Student: What is the target, and where does the binder sit?

Tutor: It is a nicotinamidase from Candidatus Glassbacteria. The site is an exposed strand with neighboring loops and a helix. A computed assessment of the interface, rather than an experiment, lies behind every outcome, and the structures are predictions too.

Student: The target sequence is MQDALLVVDMQVDFCAGGALAAHDTVSMLETVNALIDEYTDKNKLVIFSRDWHPSDHCSFREQGGQWPTHCVAGTPGAEFHPRLRLPSCSLVVSKATARDKEAYSAFDGTGLAALLDNLGIQSLALCGIATEYCVRATFEDAVRNNFHVIVRQSAIRPVSPGSPEEKEALGIIQGA

The starting minibinder, 63 residues long, is MAKIIELKPVDGKETDDGIIEFTIYEEENGEYDTESYILTPSDDKEEYDELIKFIKEFLLERR

A model of the two together, with the target as the first chain:
């Protein structure tokens, strides 16, 4: 009850075959599910973040952003991966819901830090997608909010393996 | 019987001073019962604490 697992953006569009697929997401699913089982078996909190965009989100190329359309609220692409093992009682954090704001971090404007503080959570384990974007941003915000943070590196995956962005993110995650 | 607490940003604005908006979804026979709440730390401490206790029980305790 003093530590929790935060599973970042394990959504259809970010997994193999999705609109903005990260690298090697099939192999990580078993590792993520094992972490979820570990925490739920120990009666510890598991939190799931998700991108939950309007159809005209500023991050999309048609709106001048850098990404293909993805994770549009209420569409199949925004669903959690069907093999992700969601507990029967789940905490879900929807992020980047406003047309004019990109929010990679699960903490960005969501009230997550305040809720976790009130629940007495002091430590977080992070896993999910993508290493150099939402995972990195969530890690940085969690540290800024004074959580003790460990990234489960076997359970994160980049969009662009070997890129400068991935290397930078890994350096930040490992050096913290 | 899926039960979900959803956090989301308030009106696209950044959340200040510990305000938490959440929605509870409880699935029953393919339908969702939904209730939404706003937690504001300065309003009524007893009500605030009761809602936090409810969230904790919802997420971590079997009923």
């Amino acid at each position: 009850m003093q530590d929790a697992l935060l599973v970042v953006d394990m959504q259809v569009d970010f997994c193999a075959g999705g609109a903005l697929a990260a690298h090697d997401t099939v192999s990580m699913l078993e590792t993520v599910n094992a972490l979820i089982d570990e925490y739920t078996d120990k009666n510890k909190l598991v939190i799931f973040s998700r991108d939950w965009h309007p159809s005209d989100h500023c991050s999309f190329r048609e709106q001048g952003g850098q990404w293909p359309t993805h994770c549009v609220a209420g569409t199949p692409g925004a669903e959690f991966h069907p093999r992700l093992r969601l507990p029967s009682c789940s905490l879900v954090v929807s992020k980047a819901t406003a047309r004019d704001k990109e929010a990679y971090s699960a903490f960005d404007g969501t009230g997550l830090a305040a809720l976790l503080d009130n629940l007495g959570i002091q430590s977080l384990a992070l896993c999910g997608i993508a290493t150099e974007y939402c995972v990195r941003a969530t890690f940085e915000d969690a540290v800024r909010n004074n959580f003790h943070v460990i990234v489960r590196q076997s359970a994160i995956r980049p969009v662009s393996p070997g890129s400068p962005e991935e290397k930078e993110a890994l350096g930040i995650i490992q050096g913290a | 019987m899926a039960k979900i607490i959803e956090l989301k940003p308030v009106d696209g604005k950044e959340t200040d001073d510990g305000i938490i908006e959440f929605t509870i979804y409880e699935e029953e026979n393919g339908e969702y019962d939904t209730e939404s709440y706003i937690l504001t730390p300065s309003d009524d401490k007893e009500e605030y604490d009761e809602l936090i206790k409810f969230i904790k029980e919802f997420l971590l305790e079997r009923r």

How do they meet?

Tutor: The binder's first strand pairs backbone to backbone with target Ser88 through Ser94. Its helix lies against target Leu45, Leu115, Asn118 and Leu119. This design is our first baseline.

Student: In which direction do arginine in place of binder Glu6, methionine in place of Lys8 and methionine in place of Tyr48 push binding?

Tutor: Sharply downward, by prediction. No reliable pose emerges. Glu6 has a salt bridge to target Arg50 and a hydrogen bond to Ser94, so arginine plausibly brings repulsion. Methionine also cannot reproduce Tyr48's hydrogen bond to target Asn118. The blame cannot be apportioned.

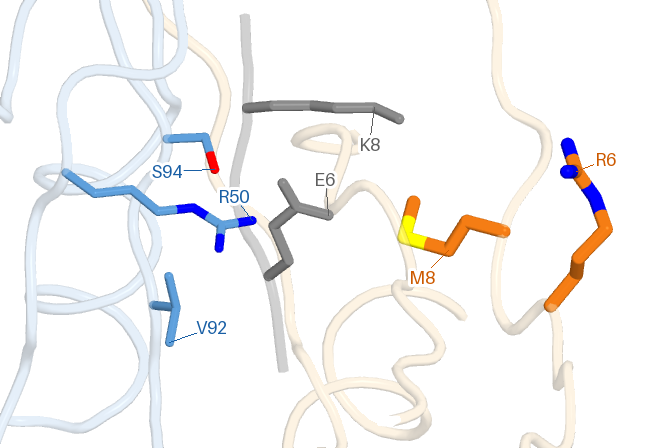
Arginine at 6 and methionine at 8 are overlaid on the earlier pose near target Arg50, Val92 and Ser94, with old side chains gray, new ones orange and target residues blue. Throughout, dashed lines are the polar contacts of just the one model drawn; only those that persist from model to model count as bonds in the text.

Student: Do histidine in place of Met1 and serine in place of Lys3 sacrifice binding strength?

Tutor: No, predicted strength improves, and this becomes the baseline. Ser3 keeps the backbone hydrogen bonds to target Ser88 and Ser90 but gives up lysine's contact with Cys89, which binder Arg62 now meets. His1 makes no lasting contact. A small side chain may suit position 3, though neither substitution is isolated.

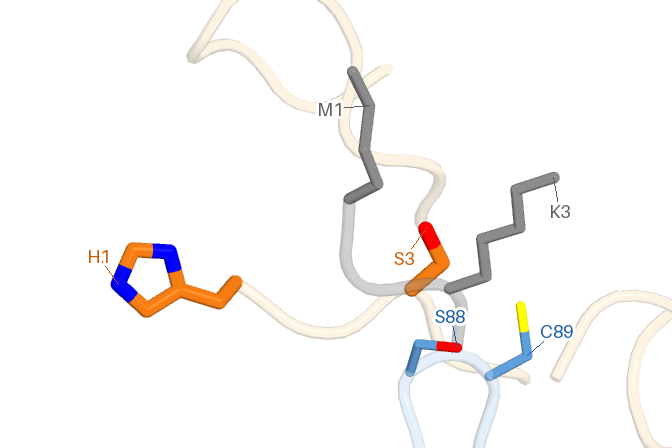
Serine at 3 and histidine at 1 appear with target Ser88 and Cys89.

Student: How does a variant with proline in place of Leu7, threonine in place of Tyr48 and glutamine in place of Arg63 fare?

Tutor: Far worse in the prediction, with no dependable pose. Leu7 nestles among target Leu91, Val93, Leu112 and Leu115 while its backbone bonds to Val92 and Ser94. Proline lacks a backbone NH and distorts strands, so it is a likely culprit, although Tyr48 is lost too.

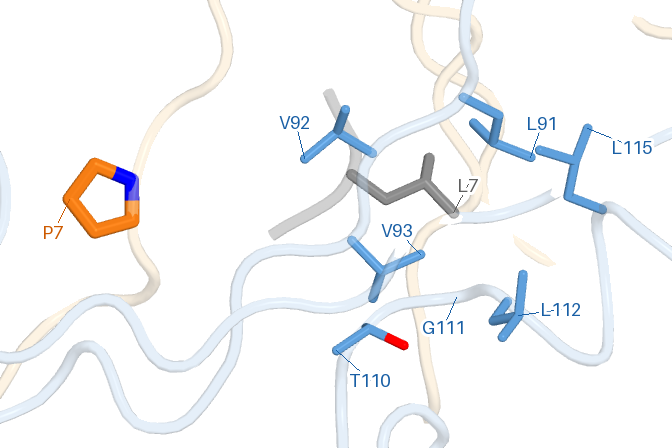
Proline at 7 is overlaid on the earlier pose beside target Leu91, Val93, Leu112 and Leu115.

Student: How does affinity compare with aspartate in place of Glu6 and leucine in place of Ile19?

Tutor: Predicted affinity closely matches the baseline, which stays. Asp6 retains the salt bridge to target Arg50 and the hydrogen bond to Ser94, suggesting that charge matters more than length. Position 19 only grazes target Gly111 either way.

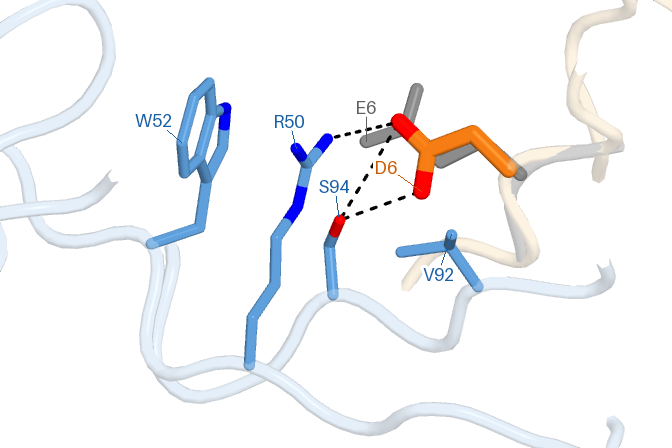
Aspartate at 6 appears with target Arg50, Trp52, Val92 and Ser94.

Student: Would you expect isoleucine in place of Val10 and glutamate in place of Asp11 to help engagement?

Tutor: Yes, they are predicted to help, and both carry forward. Val10 only brushes target Gly109, whereas Ile10 forms a backbone hydrogen bond with it, perhaps because the loop settles differently. Position 11 has no persistent contact before or after.

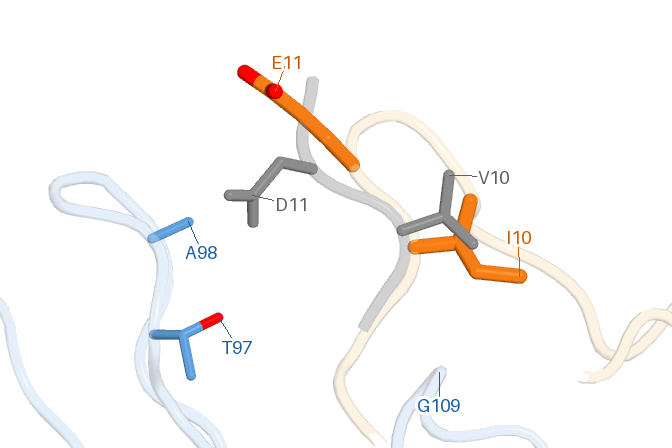
Isoleucine at 10 and glutamate at 11 appear with target Thr97, Ala98 and Gly109.

Student: Do serine in place of Asp16 and asparagine in place of Leu59 compromise binding?

Tutor: Yes, severely, in the model. Leu59 rests against target Leu45, Ser90 and Leu91, and asparagine keeps only Leu45. A polar amide probably suits this greasy patch poorly. Position 16 loses just a faint contact with target Ala114.

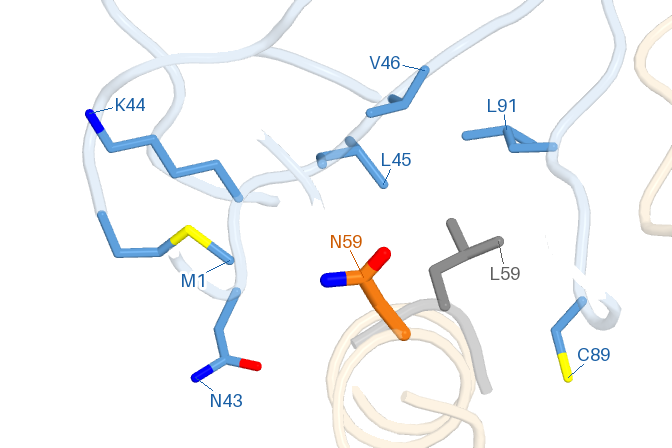
Asparagine at 59 appears with target Leu45, Cys89 and Leu91.

Student: Which way do methionine in place of Ile5, tryptophan in place of Glu6 and histidine in place of Pro9 push binding?

Tutor: Steeply downward, as computed, leaving no trustworthy pose. In the baseline, Ile5 touches target Leu91, and Pro9 touches Lys95, Thr97 and Thr110. Tryptophan removes the charge facing target Arg50, and the larger rings may crowd the strand pairing.

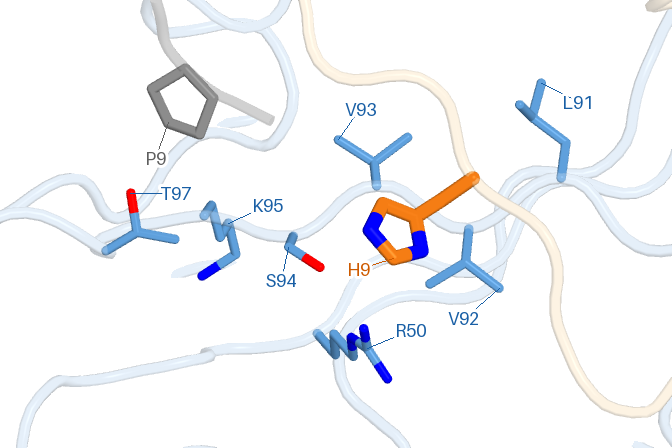
Histidine at 9 is overlaid on the earlier pose near target Ser94, Lys95 and Thr97.

Student: Do phenylalanine in place of Glu6 and phenylalanine in place of Leu60 sacrifice strength?

Tutor: Yes, a great deal of predicted strength, and the binder adopts another pose. Phe6 has no stable target contact, while position 60 leaves target Lys44 and Leu45 for Gln2. Losing the salt bridge may be what unseats it.

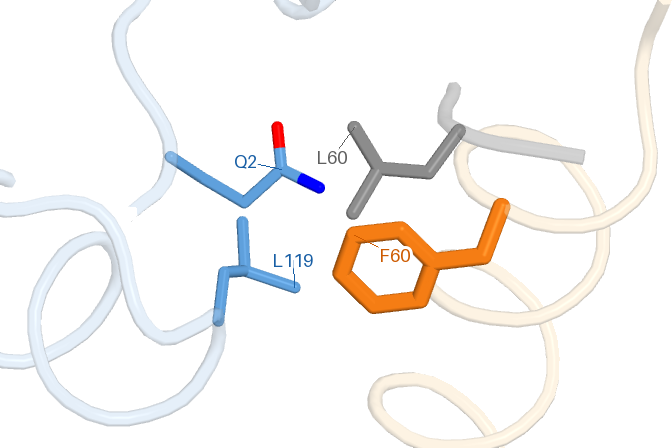
Phenylalanine at 60 appears with target Gln2 and Leu119, with the old binder overlaid on the new pose.

Student: How do arginine in place of Tyr48 and methionine in place of Arg63 fare?

Tutor: Much worse, the prediction says. Arg48 loses tyrosine's hydrogen bond and packing with target Asn118. Met63 lies against target Asn43, Lys44 and Leu45 but forfeits arginine's hydrogen bond to the Lys44 backbone. Binder Leu59 also leaves target Leu91, hinting that the helix shifts.

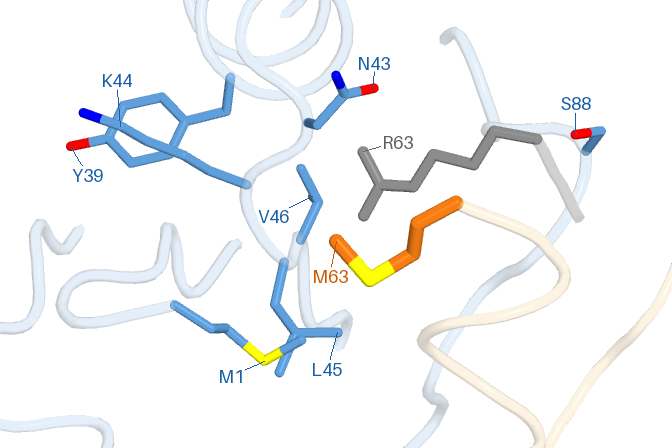
Methionine at 63 appears with target Asn43, Lys44 and Leu45.

Student: How does affinity compare with leucine in place of Ser3 and serine in place of Lys8?

Tutor: Predicted affinity falls far short of the baseline. The contacts don't explain it: position 3 keeps its backbone bonds to target Ser88 and Ser90, and position 8 still only skims the target.

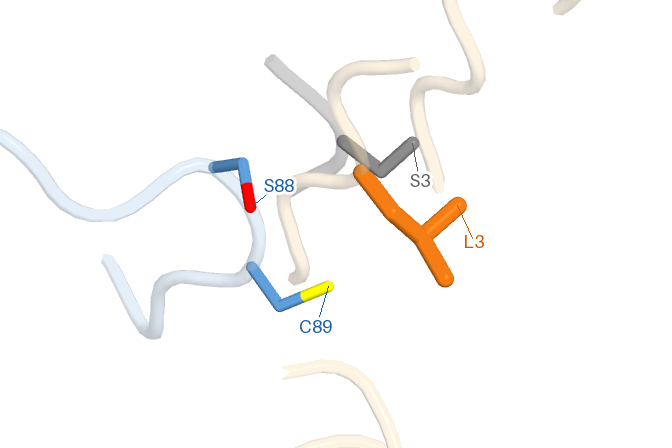
Leucine at 3 appears with target Ser88 and Cys89.

Student: Would you expect arginine in place of Glu6 and tryptophan in place of Lys8 to help?

Tutor: No, they are expected to hinder engagement greatly. The pose changes, and neither new residue holds on to the target. This again fits a need for negative charge opposite target Arg50, although tryptophan may contribute.

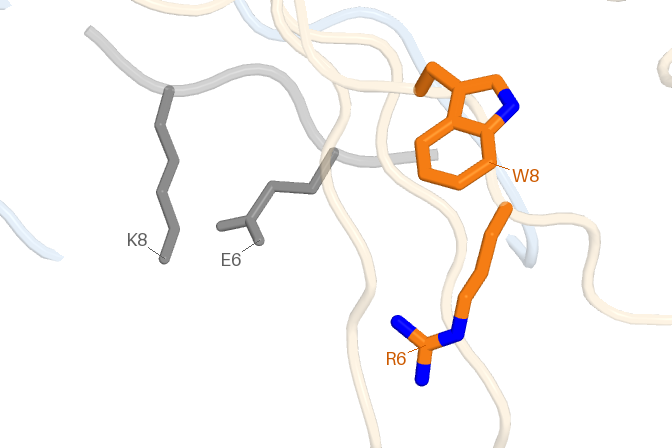
Arginine at 6 and tryptophan at 8 appear with the old binder overlaid on the new pose and no target residue near enough to draw.

Student: Do leucine in place of Ile5, alanine in place of Pro9 and arginine in place of Lys56 compromise binding?

Tutor: No, they are a predicted improvement and form the new baseline. Unlike proline, alanine has a backbone NH, and Ala9 gains backbone hydrogen bonds with target Ser94 and Thr97, apparently extending the pairing. Arg56 keeps lysine's contact with target Leu119 and adds a hydrogen bond to the Asn118 backbone. Leu5 preserves the strand bonds but loses contact with target Leu91. Credit belongs to the set.

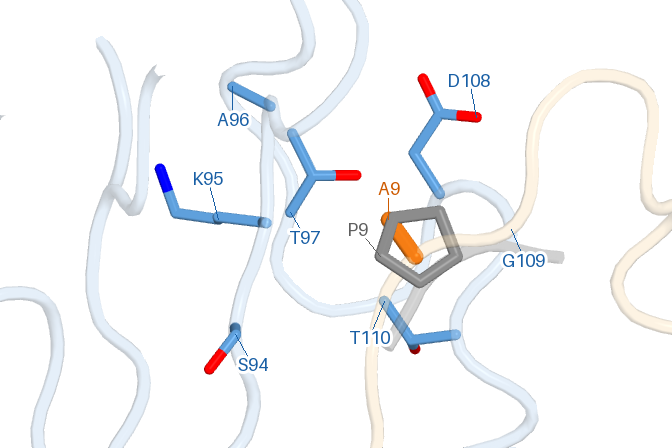
Alanine at 9 appears with target Ser94, Lys95 and Thr97.

Student: Where do lysine in place of Ser3 and alanine in place of Phe22 send binding?

Tutor: Far downward, by prediction. Lys3 regains target Cys89, but binder Lys8, Glu11 and Lys13 lose contacts with the target's loops. Phe22 has no regular target contact, so removing its ring might instead loosen the binder's own fold.

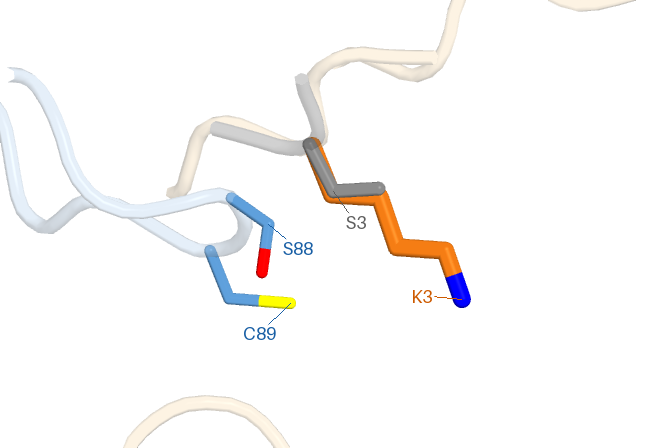
Lysine at 3 appears with target Ser88 and Cys89.

Student: Do threonine in place of Ile4 and phenylalanine in place of Leu60 sacrifice strength?

Tutor: Yes, the computed loss is large. Thr4 still touches target Val92, though with less nonpolar surface. Phe60 keeps target Leu45 and adds Lys44, so an extra contact is no guarantee of benefit. The cause remains unclear.

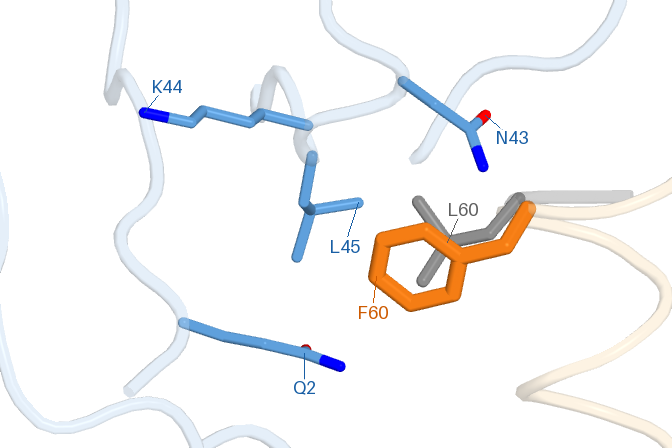
Phenylalanine at 60 appears with target Asn43, Lys44 and Leu45.

Student: How do methionine in place of Ile20 and glutamine in place of Arg56 fare?

Tutor: They are predicted to fare far worse. Met20 keeps the contacts with target Ala114 and Leu115, but Gln56 loses the hydrogen bond to the Asn118 backbone. Binder Ala9 also loses its bonds to target Ser94 and Thr97, so the disturbance seems to spread.

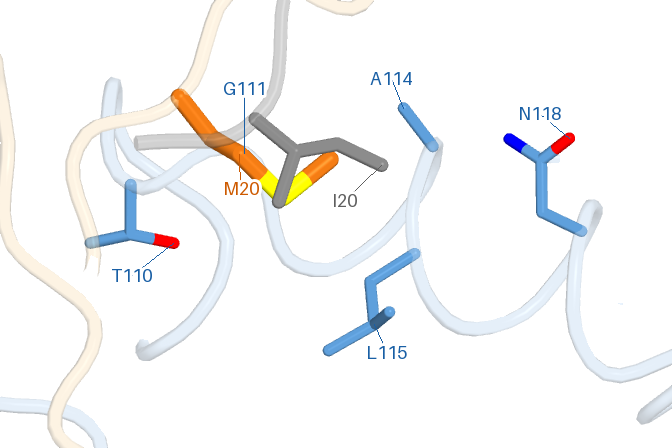
Methionine at 20 appears with target Ala114, Leu115 and Asn118.

Student: How does affinity compare with lysine in place of Ser3 and lysine in place of Pro41?

Tutor: It falls far below the baseline in the model. Lys3 again reaches target Cys89, while binder Lys8, Lys13 and Thr15 lose their contacts. Position 41 stays off the interface. Both rounds restoring Lys3 do poorly, which suggests serine suits better, though each includes another substitution.

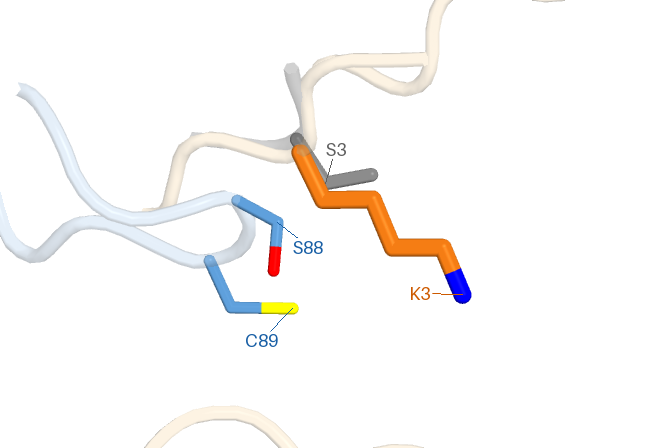
Lysine at 3 is drawn beside target Ser88 and Cys89.

Student: Which design is best overall?

Tutor: The one from round twelve, predicted to bind far better than the start. It carries His1, Ser3, Leu5, Ala9, Ile10, Glu11 and Arg56.

Its sequence is HASILELKAIEGKETDDGIIEFTIYEEENGEYDTESYILTPSDDKEEYDELIKFIREFLLERR

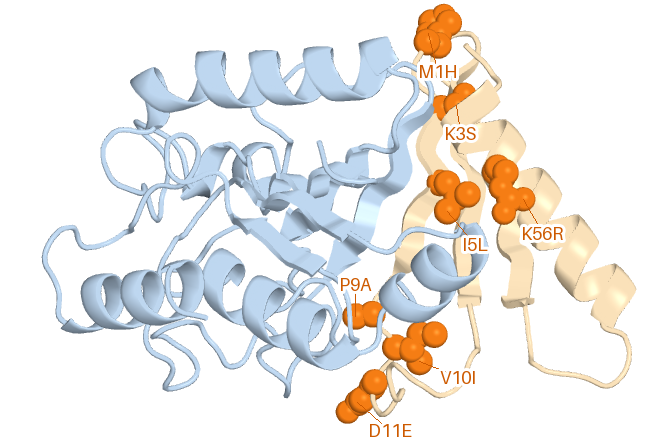
The final complex shows the target pale blue, the binder pale orange and side chains that differ from the start as orange spheres.

Student: So what does this target want from a binder?

Tutor: The predictions favor a strand whose backbone pairs with target Ser88 through Ser94, followed by a loop that bonds to Thr97 and Gly109. On the binder, they favor small residues at 3 and 9, an acid at 6 facing target Arg50, and leucine at 7 in the hydrophobic pocket. Binder Ile4 covers target Val92, and Ile20 and Ile55 cover Leu115. Along the binder's helix, they favor Tyr48 and Arg56 bonding to target Asn118, with leucines at 59 and 60 against Leu45.

They disfavor positive or aromatic residues at 6, proline within the pairing strand, long side chains at 3, a polar residue at 59, phenylalanine at 60 and replacing Tyr48. Because the substitutions come in groups, each of these preferences is an inference.